The target is cytochrome c oxidase assembly protein subunit 17, from leotiomyceta.

Target sequence: MSSASIQLPSTSSAAIAAPPKSESKPKPCCVCKEEKAIRDECMLFSKSNDAQKDCATTIDKYKSCMASFGFNLP

Starting nanobody, numbered sequentially along the chain: AVQLQASGGGFVQPGGSLRLSCAASGFTDNISIEGWFRQAPGKEREFVSYISVSDGATYYEDSVKGRFTISRDNSKNTVYLQMNSLRAEDTATYYCAATAEDEDTHGVKLYWGQGTQVTVSS

Folding the sequences together gives this model.
């Protein structure tokens, strides 16, 4: 996936349930809640020695959602 | 880094109660969910319960639903598992776990505490 760096707005292919047109940026706590919950549940239930690898898809979906709100996660 | 300390286990008769504690220390502001798992000798680790820190939502494995209650004391950074109506089948080592963002990379990480033994003698 050719994710945009700082030069491109990162809108991934995922459907973004962004609230339209909030005048100011929402806080990180308050956006992408569903994606975060799915990531966290995947991490908690991983049975392998590498939960991040097991959950890479859900981690990437959360990162992509956050990037669409301007929060670039590593 | 987040560190988890589980305690409160012991011996109890069937029908009795115990309350387990999981005290979190370190960089606890980034914990997103915390939960409990258990493992009996010769069995795989199984899920018991978890709580979402952000909204307080709770989830339970079917066999403990109605008997166990998970809760969190934000002032103490401690999660509790109140175990009522205990049965011999609840005998296991109980482990707490948490997901949190790593303070260096900001990536999500899974943390485990030491186990605490619960023995329900029949």

All structures and outcomes here come from computation rather than measurement.

## Mutant 1

Problem: The starting nanobody is the first template, the design to beat. Should its CDR3 substitution E101Q be expected to gain binding?

Solution: Yes, it gains predicted binding and becomes the template. A salt bridge to target R39 gives way to a hydrogen bond. Meanwhile, binder T99 reaches target M43, and binder H106 meets target P28 and hydrogen-bonds through its backbone to R39. The neutral amide may let the loop settle better.

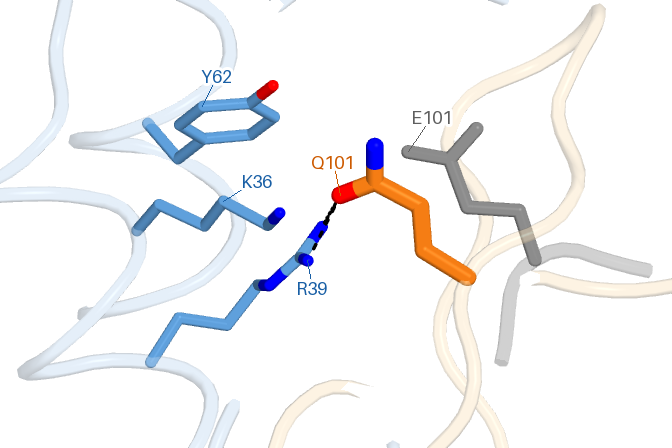
E101Q beside target K36, R39 and Y62, with the old side chain gray, the new one orange and target residues blue. Each close-up shows one of several predicted models, with close polar atoms joined by dashes; some don't hold up in repeat predictions, and the text doesn't count them.

## Mutant 2

Problem: Is binding preserved with A97G, T99S and K109R in CDR3?

Solution: No, predicted binding is greatly reduced, with no reliable placement on the target. In the template, T99 rests against target M43 and L44, while binder A97 and K109 only graze the surface. Losing threonine's methyl group may matter, but the substitutions cannot be judged separately.

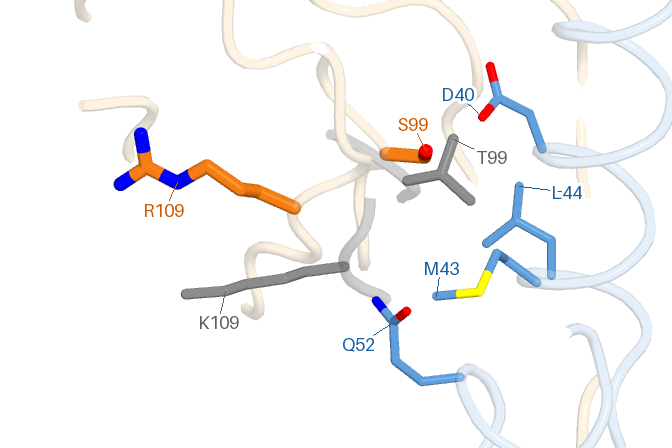
T99S and K109R near target D40, M43, L44 and Q52.

## Mutant 3

Problem: Does S32K in CDR1 compromise binding relative to the template?

Solution: Yes, it severely compromises predicted binding. Binder S32 hydrogen-bonds to target D40. Lysine could in principle pair with that acid, yet no convincing complex emerges, so an opposite charge alone seems insufficient.

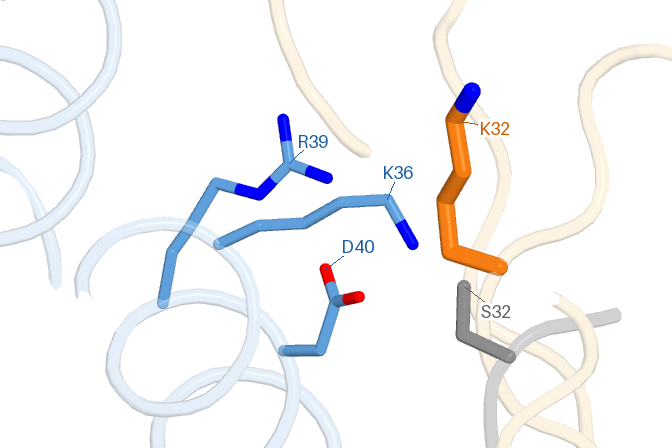
S32K beside target K36, R39 and D40.

## Mutant 4

Problem: Does T99W in CDR3 outperform the template at binding?

Solution: No, it is predicted to underperform badly, and its position on the target is uncertain. The compact threonine lies against target M43 and L44, where there is probably too little room for an indole ring.

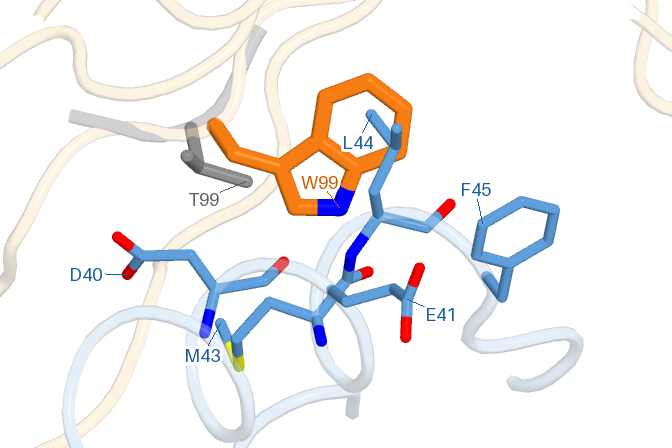
T99W overlaid on the template's pose, near target D40, M43 and L44.

## Mutant 5

Problem: Does the CDR3 mutant V108L retain less affinity than the template?

Solution: Yes, it retains far less predicted affinity and cannot be placed reliably. Binder V108 nestles among target R39, M43 and I59, with its backbone hydrogen-bonded to target Q52. Leucine is also hydrophobic, but it is longer and branches farther out, which may spoil a close fit.

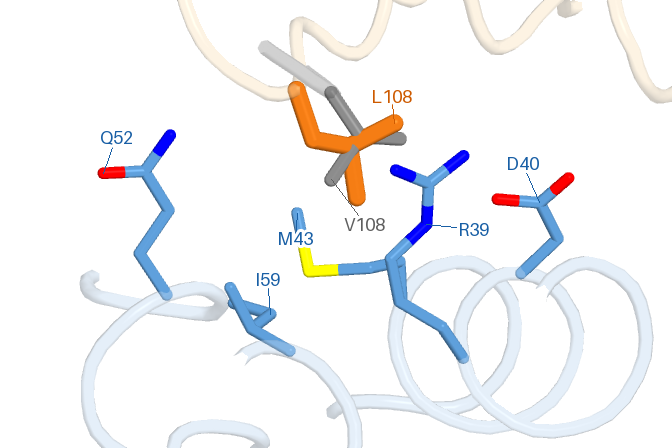
V108L among target R39, M43, Q52 and I59.

## Mutant 6

Problem: Should S32R in CDR1, with T105N and L110R in CDR3, count as a gain-of-binding mutant?

Solution: No, predicted binding falls sharply, leaving no dependable structure. In the template, S32 bonds to target D40, T105 touches target P74, and L110 covers target M43 and L44. Putting a charge on that hydrophobic pair is a plausible cause, though it is not tested alone.

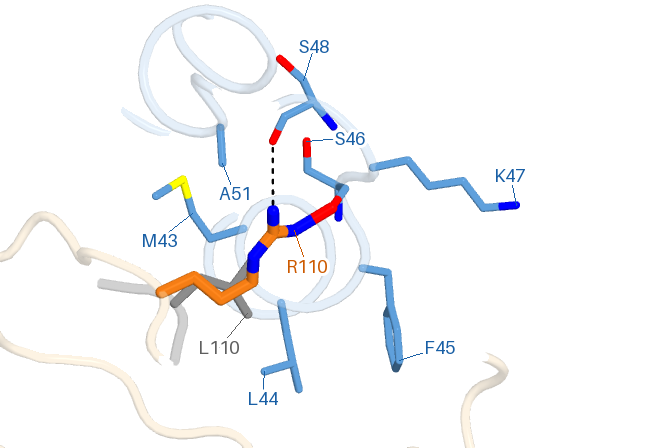
L110R near target M43, L44 and A51.

## Mutant 7

Problem: Is binding preserved with K109L in CDR3?

Solution: No, predicted binding is much reduced. Lysine only brushes target M43 and Q52, and leucine makes no consistent contact. However, binder T99 loses target M43, and binder H106 loses its hydrogen bond and packing with target Y62. Position 109 may therefore help shape the loop.

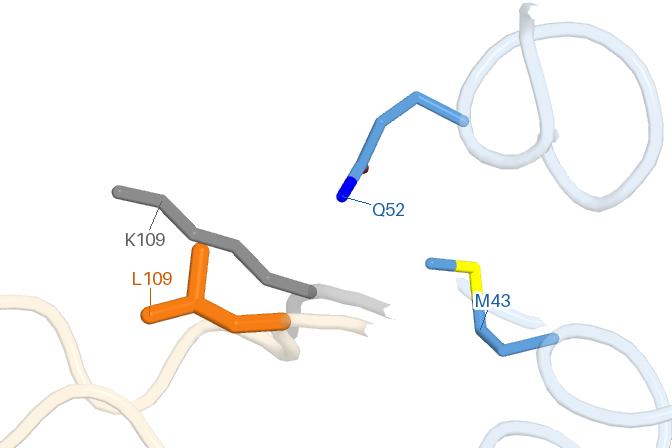
K109L beside target M43 and Q52.

## Mutant 8

Problem: Does Y50R in CDR2 compromise binding?

Solution: Yes, modelled binding suffers heavily, and no clear arrangement emerges. Tyrosine hydrogen-bonds to target E41 while lying against E41, L44 and F45. Arginine could complement the acid, but probably replaces the aromatic ring poorly.

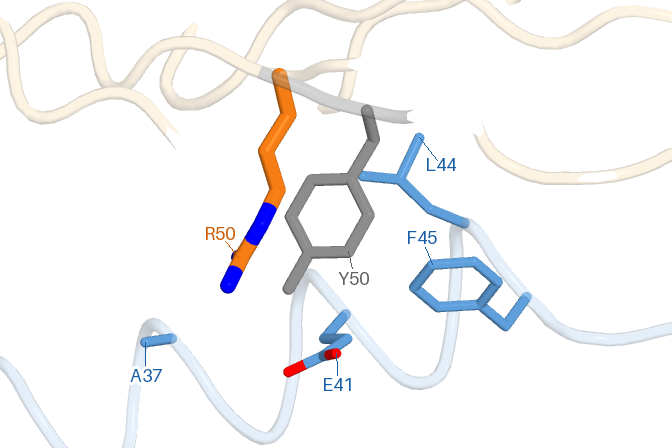
Y50R near target E41, L44 and F45.

## Mutant 9

Problem: Does Y50K, at the same position, outperform the template?

Solution: No, it is predicted to do far worse, again without a trustworthy complex. Flexible lysine lacks tyrosine's flat face for target L44 and F45, suggesting that a charge near target E41 cannot compensate for that packing.

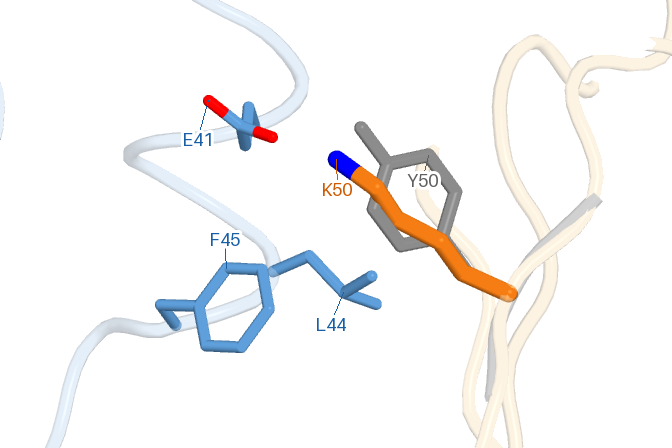
Y50K overlaid on the template's pose, beside target E41, L44 and F45.

## Mutant 10

Problem: Does Y50W, combined with A98R and L110Y in CDR3, retain less affinity than the template?

Solution: Yes, computed affinity is far lower, and the binding geometry is unresolved. All three original residues border target L44, although A98 hardly touches it. Enlarging them together may crowd this patch, but no single substitution can be blamed.

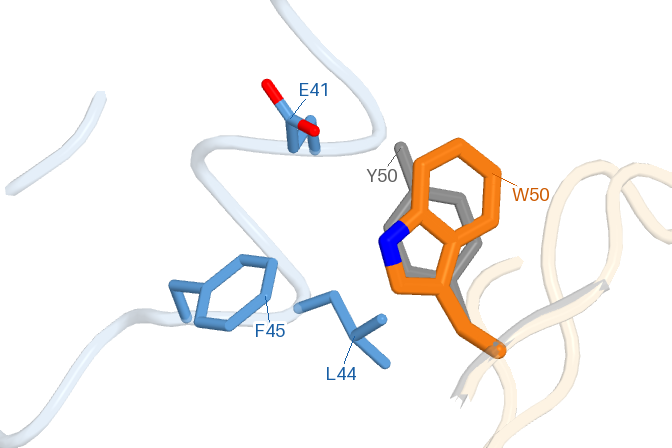
Y50W overlaid on the template's pose, beside target E41, L44 and F45.

## Mutant 11

Problem: Should S32H, Q101D and H106T together be expected to gain binding?

Solution: No, they lose much predicted binding and yield no credible complex. The template hydrogen-bonds through S32 to target D40, through Q101 to target R39 and through H106 to target Y62. That histidine also lies against target P28, Y62 and L73, so several anchors change at once.

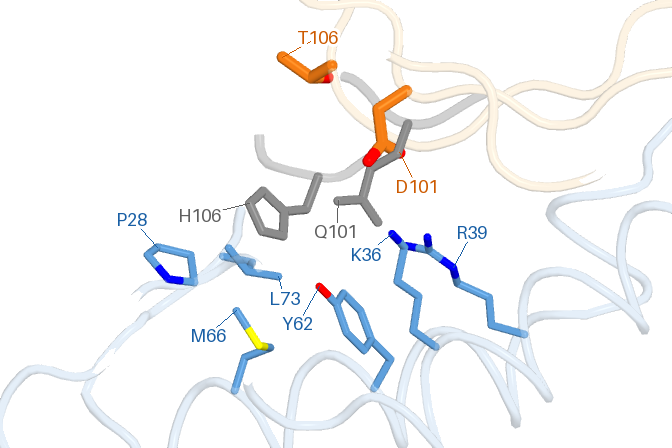
H106T and Q101D overlaid on the template's pose, near target P28, R39, Y62 and L73.

## Mutant 12

Problem: Is binding preserved with S32H alone?

Solution: No, predicted binding drops steeply, and placement is again unreliable. Histidine's rigid ring may be unable to reproduce serine's hydrogen bond to target D40. This substitution could account for the previous loss, though that does not show its companions to be harmless.

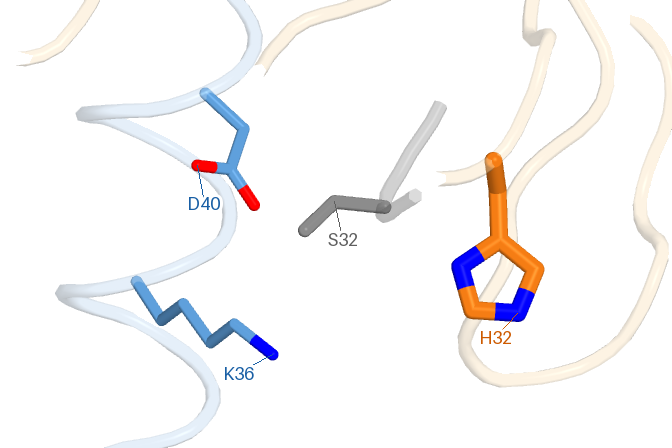
S32H overlaid on the template's pose, beside target K36 and D40.

## Mutant 13

Problem: Does H106W in CDR3 compromise binding?

Solution: Yes, it weakens predicted binding. Tryptophan keeps contact with target P28, R39 and Y62, reaches M66 and F71, and bonds to the F71 backbone, while binder Q101 takes over hydrogen bonding to Y62. But the contact with target L73 goes, and binder T99 leaves target M43 and L44. The larger ring may gain its contacts by displacing the loop.

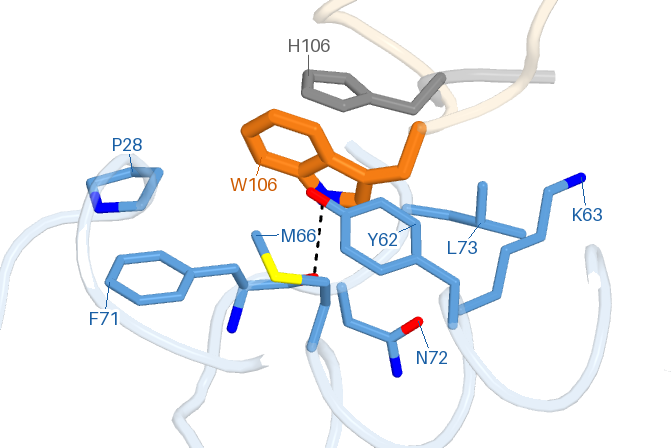
H106W among target P28, Y62, M66, F71 and L73.

## Mutant 14

Problem: Does I33L in CDR1 outperform the template?

Solution: Yes, it is predicted to bind better and joins E101Q in the template. Leucine keeps isoleucine's contacts with target D40 and L44 and adds E41, although binder H106 stops packing against target Y62. Since these side chains are isomers, shape probably explains the gain.

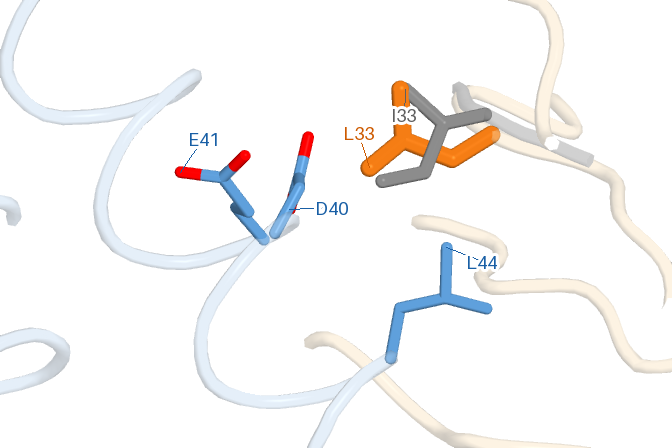
I33L beside target D40, E41 and L44.

## Mutant 15

Problem: Does a mutant with L33I, H106F and K109S retain less affinity than the template?

Solution: Yes, it retains less predicted affinity. Reverting position 33 gives up target E41, while S109 remains peripheral. Phenylalanine lies against target Y62, M66 and F71 but cannot make histidine's hydrogen bond to Y62. Binder T99 again leaves target M43 and L44, suggesting the same trade-off as with tryptophan.

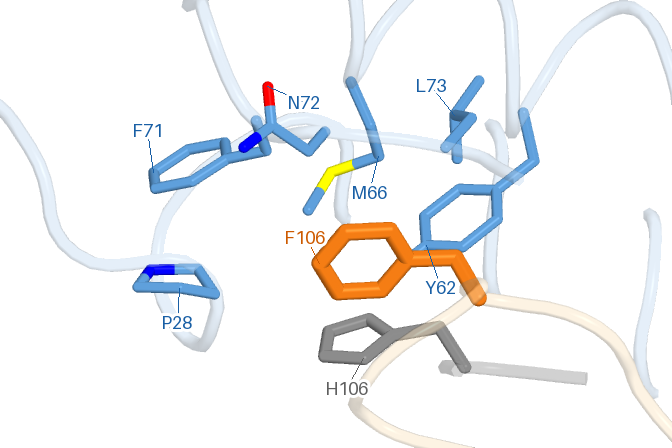
H106F among target P28, Y62, M66 and F71.

## Mutant 16

Problem: Should S32R, T99V and G107R together count as a gain-of-binding mutant?

Solution: Yes, predicted binding improves, and all three enter the template. Binder R32 forms a salt bridge with target D40 and leans on K36, despite the nearby positive charges of target K36 and R39. Binder V99, threonine's nonpolar look-alike, touches target D40 as well as M43 and L44. Where glycine only skimmed target R39, binder R107 packs against target Q52 and hydrogen-bonds to it.

Together these gains apparently outweigh binder L33 losing target E41, while binder H106 trades packing against target P28 for Y62. The credit cannot be divided, and the contacts do not explain why arginine is accepted at position 32 here when lysine alone is not.

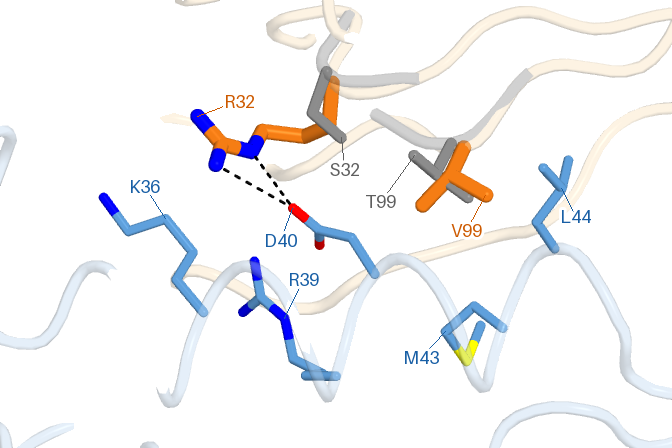
S32R and T99V near target K36, R39, D40, M43 and L44.

## Mutant 17

Problem: Is binding preserved with V99A?

Solution: No, predicted binding is far weaker, with no well-defined complex. Alanine lacks the branches with which valine reaches target D40, M43 and L44, and probably leaves a gap. Alongside T99W, this suggests a narrow size preference.

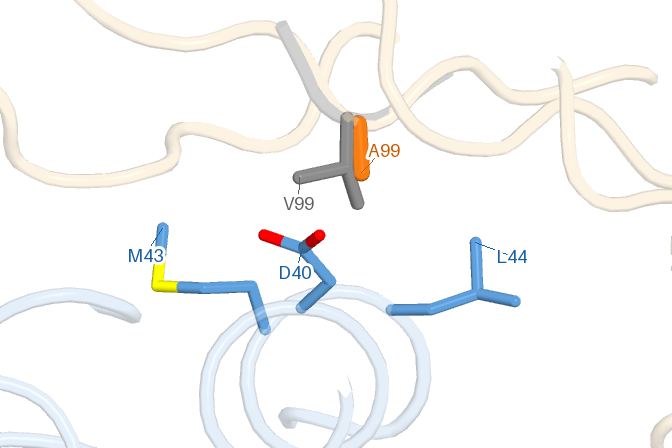
V99A overlaid on the template's pose, beside target D40, M43 and L44.

## Mutant 18

Problem: Do R32H, L33E and Y50N compromise binding?

Solution: Yes, predicted binding is badly compromised, and the nanobody has no reliable placement. The substitutions remove the arginine paired with target D40, put an acid near that same residue, and take the ring away from target L44 and F45. Any of these could contribute.

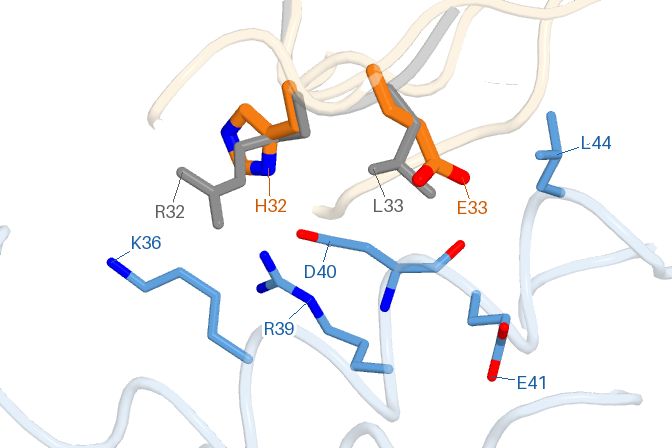
R32H and L33E overlaid on the template's pose, near target K36, D40, E41 and L44.

## What this target wants

The best design is mutant 16, which carries S32R, I33L, T99V, E101Q and G107R. It is predicted to bind far better than the start, through a confidently modelled interface.

Final sequence: AVQLQASGGGFVQPGGSLRLSCAASGFTDNIRLEGWFRQAPGKEREFVSYISVSDGATYYEDSVKGRFTISRDNSKNTVYLQMNSLRAEDTATYYCAAVAQDEDTHRVKLYWGQGTQVTVSS

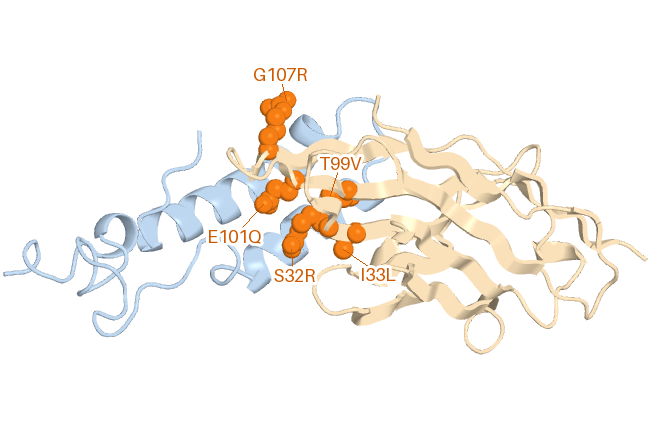
The final complex, with the target pale blue, the binder pale orange and side chains that differ from the start as orange spheres.

The predictions favor close hydrophobic cover over target M43, L44 and F45. The binder supplies it with leucines at 33 and 110, a small branched residue at 99, framework F37 and F47, and tyrosine at 50, which also bonds to target E41. Valine at 108 fits beside target R39, M43 and I59.

Around this core, they favor specific polar partners: glutamine at 101 for target R39 and histidine at 106 for target Y62. Arginines at 32 and 107 serve target D40 and Q52, though they are supported only in combination with V99.

The predictions argue against tryptophan or alanine at binder position 99, leucine at 108, positive residues at 50, larger rings at 106, and histidine or lysine at 32. They also favor keeping binder K109, which seems to matter despite making little direct contact.